User: Here are a bacterial ribonuclease and a nanobody designed against it. How does the nanobody sit?

Target: MPAHRRAERSGRKAALSSLPPEAQRTLLLIKQGGPFPYPRKDGSTFGNYEKRLPYQPRGHYREYTVPTPGSRDRGARRIIAGSPPETSGEYYYTDNHYRSFRRIRE

Starting nanobody: DVQLVESGGGLVQAGGSLRLSCAASGFTFSNYVMYWGRQAPGKGREWVSGISAAGNITAYASSVKGRFTISRDNAKNTLYLQMNNLKPEDTALYYCAREDLQNPLGLYWGQGTQVTVSS

Reply: It has no reliably predicted placement on the target. All structures and binding effects here are computed, not measured. Numbering runs sequentially along each chain, without an antibody scheme.

User: I only have budget for mutants that improve binding. Does L101->R, in CDR3, qualify?

Reply: L101 has no contacts to assign, given the uncertain start. The edit qualifies; predicted binding goes up, and it is kept. R101 rests against P35 in a target loop, so its longer side chain may help anchor CDR3.

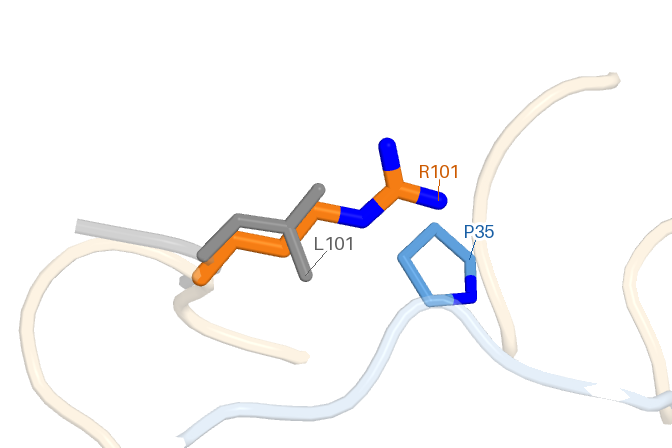
L101->R beside target P35, with the old side chain gray, the new one orange and target residues blue. Dashes in these pictures mark polar contacts in a single prediction; the text follows the consensus of the predictions, so the two can differ.

User: What's the binding outcome of A53->G/A54->S in CDR2?

Reply: A53 makes a backbone hydrogen bond to target Q32, while A54 has no consistent partner. The prediction is a reduction, so both alanines stay. The pose becomes uncertain. Glycine may loosen the loop, but the two edits cannot be separated.

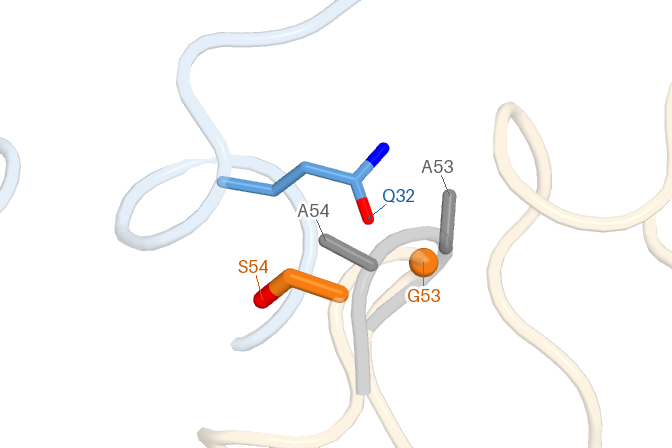
A53->G/A54->S with target Q32.

User: Is E99->I a stronger binder than the best design so far?

Reply: E99, in CDR3, only grazes L29 on the target's helix. No, the mutant is predicted to be much weaker and is dropped. It has no dependable placement. That faint contact hardly explains the loss, so the glutamate's charge may matter.

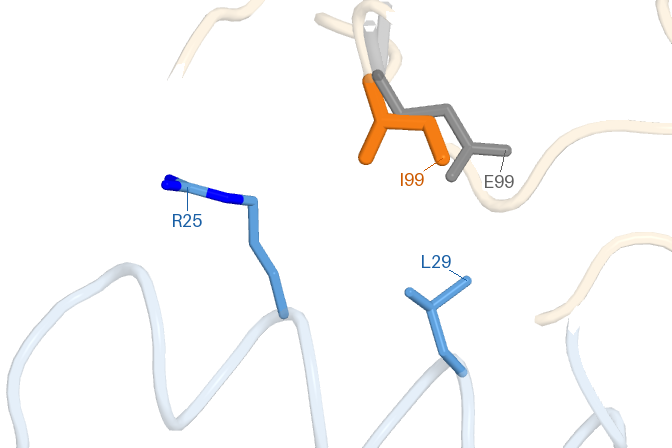
E99->I with target R25 and L29.

User: Would L105->T leave binding unaffected?

Reply: L105, in CDR3, lies against target P67, T68 and P69. Yes, predicted binding is essentially unaffected, and leucine stays. Threonine touches the same residues, suggesting that leucine's larger hydrophobic surface adds little here.

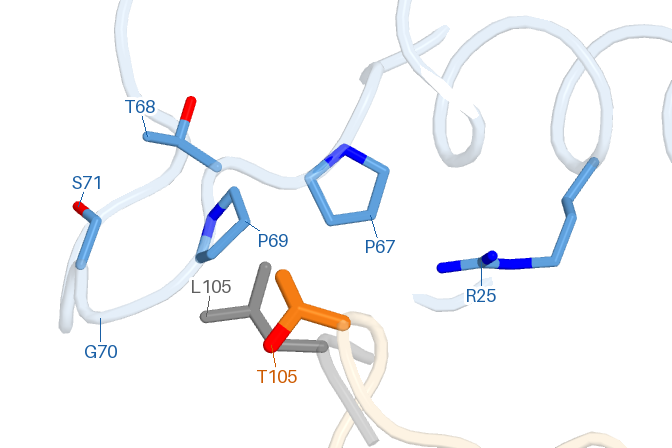
L105->T with target R25 and P67 through S71.

User: Predict the direction in which T58->L/E99->F shifts affinity.

Reply: T58, in CDR2, brushes target L28, as E99 does target L29. Predicted affinity moves sharply downward, and neither edit is kept. No clear pose remains. Losing E99 is a plausible cause, since its earlier replacement was damaging alone.

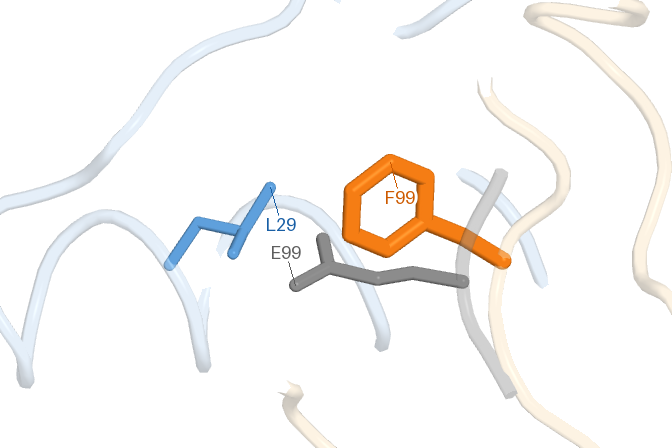
E99->F with target L29, the mutant laid onto the earlier design's pose.

User: Give a verdict on E99->S/L107->I: tighter, looser or the same?

Reply: E99 skims target L29, and L107, also in CDR3, leans on target R25. Much looser is the prediction, so the pair is discarded. The placement is again unresolved. A small polar residue may be no substitute for glutamate, though L107->I could also be responsible.

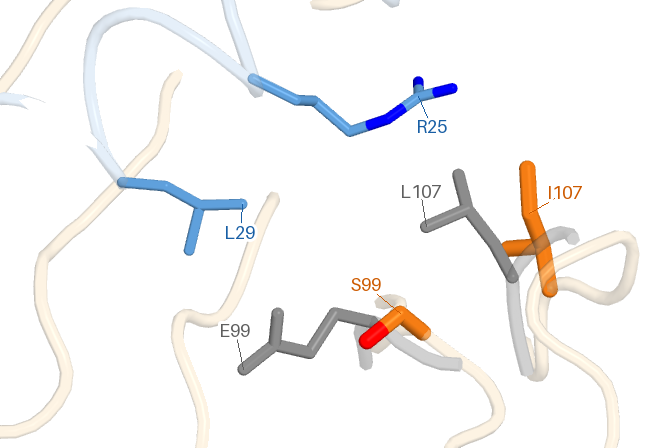
E99->S/L107->I with target R25 and L29, overlaid on the earlier design's pose.

User: Does A54->S/R101->K earn a place in my budget?

Reply: A54 lacks a steady contact, and R101 sits against target P35. It doesn't; computed binding falls steeply. The nanobody has no settled pose. Lysine preserves the positive charge, so arginine's shape may be what counts, but A54->S clouds that inference.

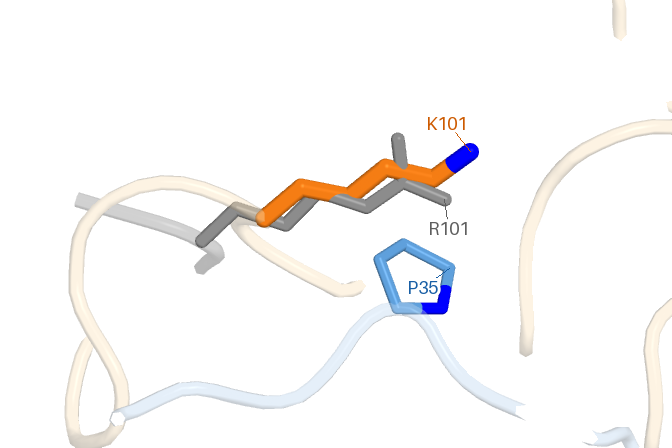
R101->K with target P35.

User: What comes of L107->I alone?

Reply: L107 packs against R25 on the target's helix. A large reduction in binding is predicted, so leucine stays. The pose can no longer be trusted. Isoleucine is equally large but branches nearer the backbone, which suggests that this position depends on shape as well as hydrophobicity.

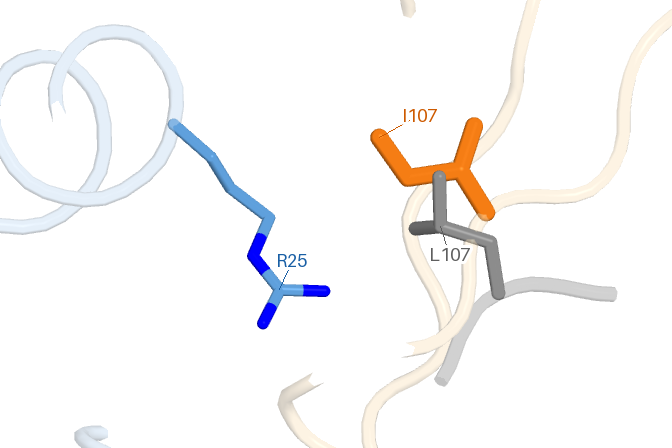
L107->I with target R25.

User: Does A53->N/L105->G bind more strongly than the best design so far?

Reply: A53 has its backbone bond to target Q32, and L105 covers target P67 through P69. Yes, the mutant is predicted to be stronger, and both edits join R101.

N53 keeps the backbone bond and adds packing and another hydrogen bond to Q32. G105 trades leucine's contacts for a backbone hydrogen bond to target R25, while binder K65 loses its bond to the backbone of target E106. Asparagine's amide plausibly suits glutamine's, and glycine may let CDR3 approach the helix, but neither contribution is isolated.

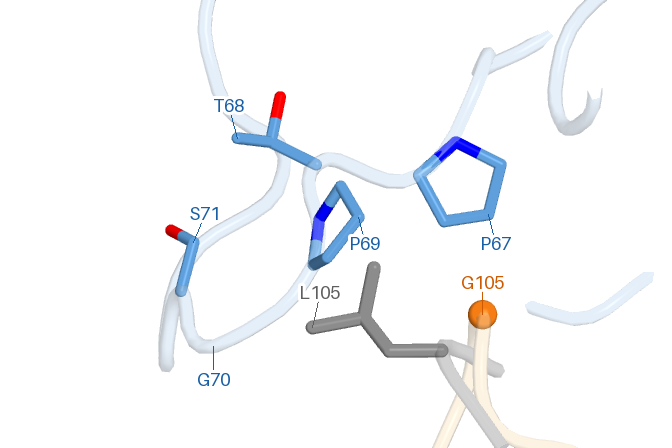
L105->G with target P67 through S71.

User: Is it true that I57->T/G105->L would leave binding unaffected?

Reply: I57, in CDR2, contacts target L28, K31 and Q32, and G105 bonds to target R25. No, modelled binding drops heavily, and the pair is set aside.

T57 retains only L28 and K31, and L105 returns to target P67 through P69 without the R25 bond. Binder S52 loses its packing on Q32, N53 a hydrogen bond to Q32, and L107 its packing on R25. Together, the edits seem to loosen the hold along the helix.

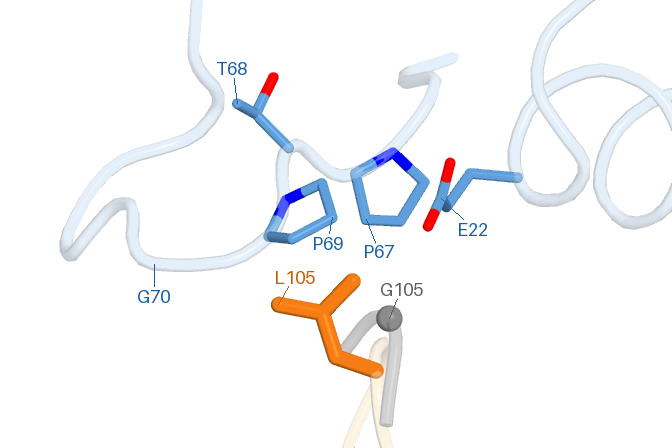
G105->L with target E22 and P67 through G70.

User: Which way does V33->F/N53->S move affinity?

Reply: V33, in CDR1, rests on target L29, while N53 packs and hydrogen-bonds with target Q32. Expected affinity goes far down, so neither is kept. No convincing pose emerges. Phenylalanine may crowd the helix, or serine may be too short to replace asparagine.

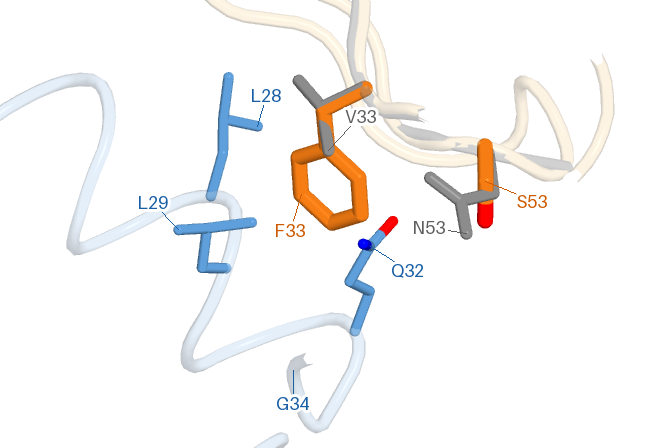
V33->F/N53->S with target L28, L29, Q32 and G34, laid onto the earlier design's pose.

User: Tighter, looser or the same for R101->K/G105->L?

Reply: R101 now only brushes target P35, and G105 holds its bond to target R25. Looser, by prediction, so the best design so far stands. K101 finds no lasting partner, L105 exchanges the R25 bond for target P67 through P69, and binder N53 loses a hydrogen bond to Q32. Both mutants restoring L105 lose that bond, hinting that bulk here shifts CDR2 too.

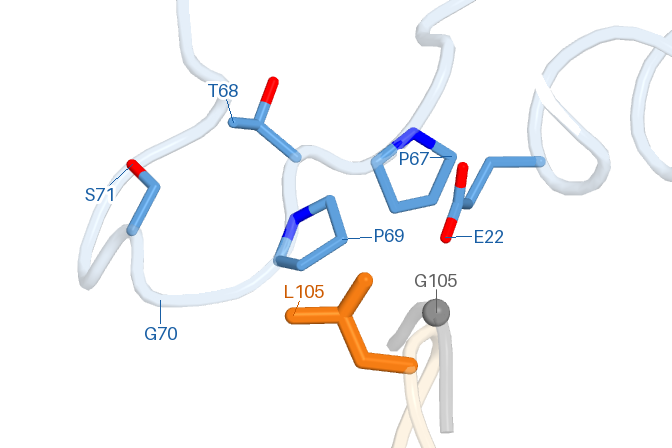
G105->L with target E22 and P67 through S71.

User: Does T58->I/R101->Y qualify for my budget?

Reply: T58 and R101 lightly touch target L28 and P35, respectively. It qualifies; predicted binding goes up, and both edits carry forward.

I58 has no regular target contact, whereas Y101 packs against P35. Binder E99 gains a salt bridge with target R25, and binder S52 stops packing on Q32. Aromatic rings often pair well with proline, though this mutant cannot assign the credit. The salt bridge may also hint at why replacing E99 is costly.

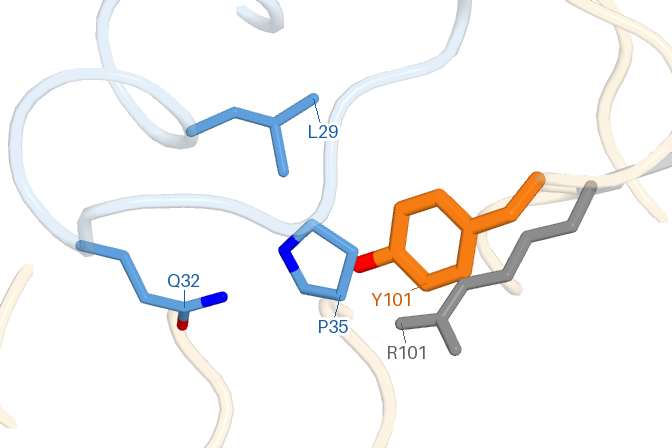
R101->Y with target L29, Q32 and P35.

User: What's the binding outcome of G105->E?

Reply: In this design, G105 just grazes target R25 and P67. The computed outcome is a large reduction, so glycine stays. E105 skims target P69, G70 and S71, while binder V33 loses its packing on L29 and N53 a hydrogen bond to Q32. The added bulk or charge probably disturbs the fit against the helix.

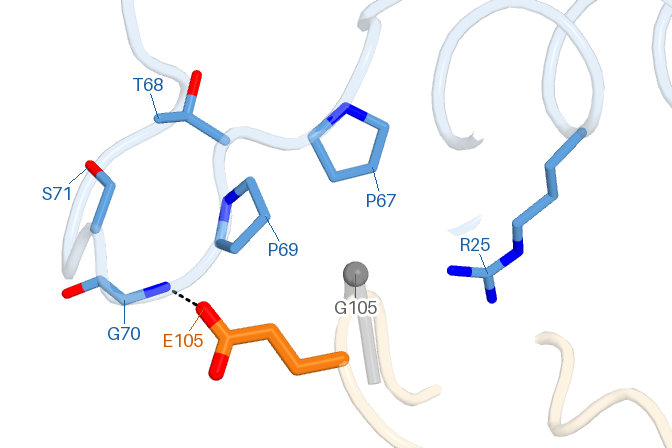
G105->E with target R25 and P67 through S71.

User: Is I57->L/Y101->L stronger than the best design so far?

Reply: I57 lies against target K31 and Q32, and Y101 against target P35. Yes, it is predicted to be stronger, and both edits are adopted.

L57 keeps only K31, and L101 lightly touches target P35, F36 and P37. Binder N31 and P104 gain backbone hydrogen bonds to target Q32 and Y38, respectively. Binder E99 now packs against L29, though N53 loses a hydrogen bond to Q32. The benefit may come from the whole interface settling differently.

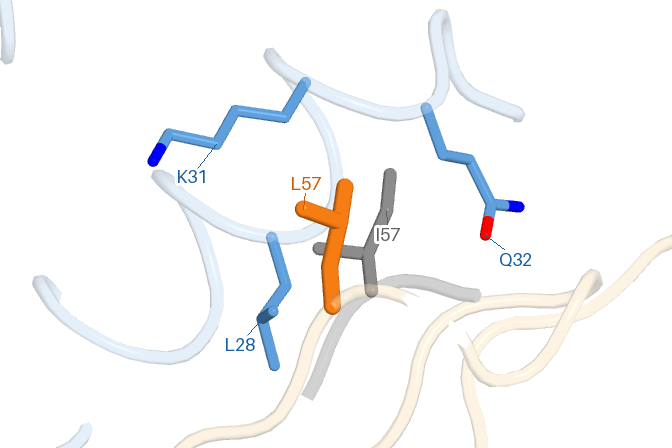
I57->L with target L28, K31 and Q32.

User: Would L101->Y leave binding where it is?

Reply: L101 makes only glancing contact with target P35, F36 and P37. No, predicted binding rises, and tyrosine is kept. Y101 packs along that stretch and hydrogen-bonds to the backbone of P35, which binder Y32 now also contacts. The ring seems to suit the proline-rich surface, with its hydroxyl available for bonding.

This mutant differs from the T58->I/R101->Y design only by I57->L, so that edit appears helpful in its own right.

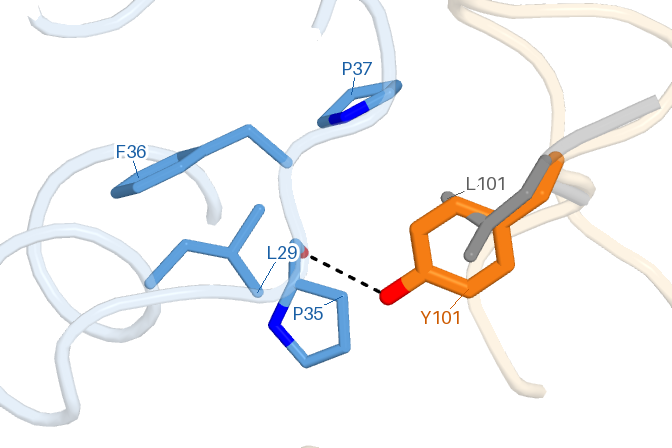
L101->Y with target L29, P35, F36 and P37.

User: In which direction does Y101->K shift affinity?

Reply: Y101 covers target P35 through P37 and bonds to the P35 backbone. Predicted affinity falls a long way, so tyrosine stays. The mutant has no well-defined placement, probably because a flexible, charged chain cannot replace the ring's broad packing.

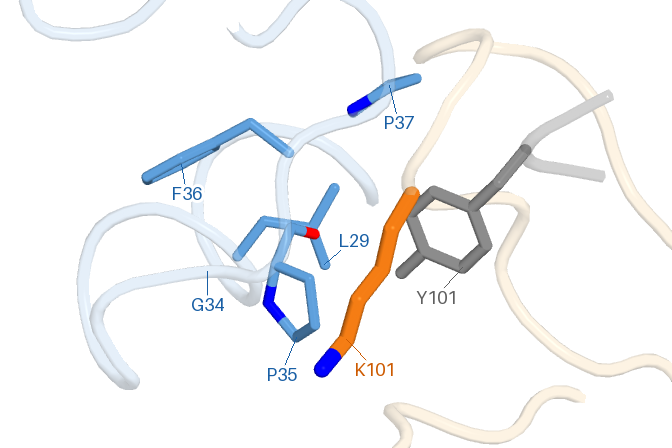
Y101->K with target L29 and G34 through P37, overlaid on the earlier design's pose.

User: Which design is best overall?

Reply: The one carrying A53->N/I57->L/T58->I/L101->Y/L105->G. It is predicted to bind far better than the start, with a confidently modelled interface.

Final nanobody: DVQLVESGGGLVQAGGSLRLSCAASGFTFSNYVMYWGRQAPGKGREWVSGISNAGNLIAYASSVKGRFTISRDNAKNTLYLQMNNLKPEDTALYYCAREDYQNPGGLYWGQGTQVTVSS

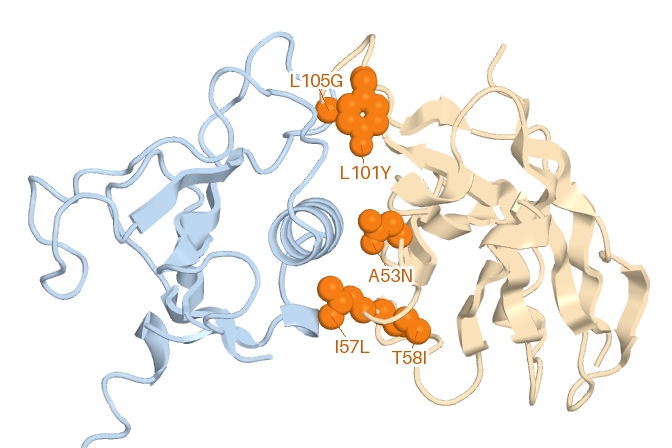
The final complex, with the target pale blue, the binder pale orange and side chains that differ from the start as orange spheres.

User: What does this target want from a binder?

Reply: The predictions favor a hold on both its helix and the loop that follows. Around target R25, they favor an acidic residue at binder position 99, leucine at 107 and glycine at 105 for a backbone bond. Binder Y35 also packs there, and framework W47 covers target P21, Q24 and R25.

Further along the helix, the binder's compact V33 meets target L28, L29 and Q32, and its L57 meets K31. Binder N31 and N53 make backbone bonds to Q32. On the loop, the predictions favor tyrosine at binder 101 against target P35 through P37, flanked by binder Y32 on P35 and P104 on P37 and Y38. Binder I58 has no demonstrated role.

They disfavor replacing E99, isoleucine at 107, lysine at 101 and glutamate at 105. With less certainty, because the edits come in pairs, they also argue against leucine at 105, phenylalanine at 33, threonine at 57, serine at 54, and glycine or serine at 53.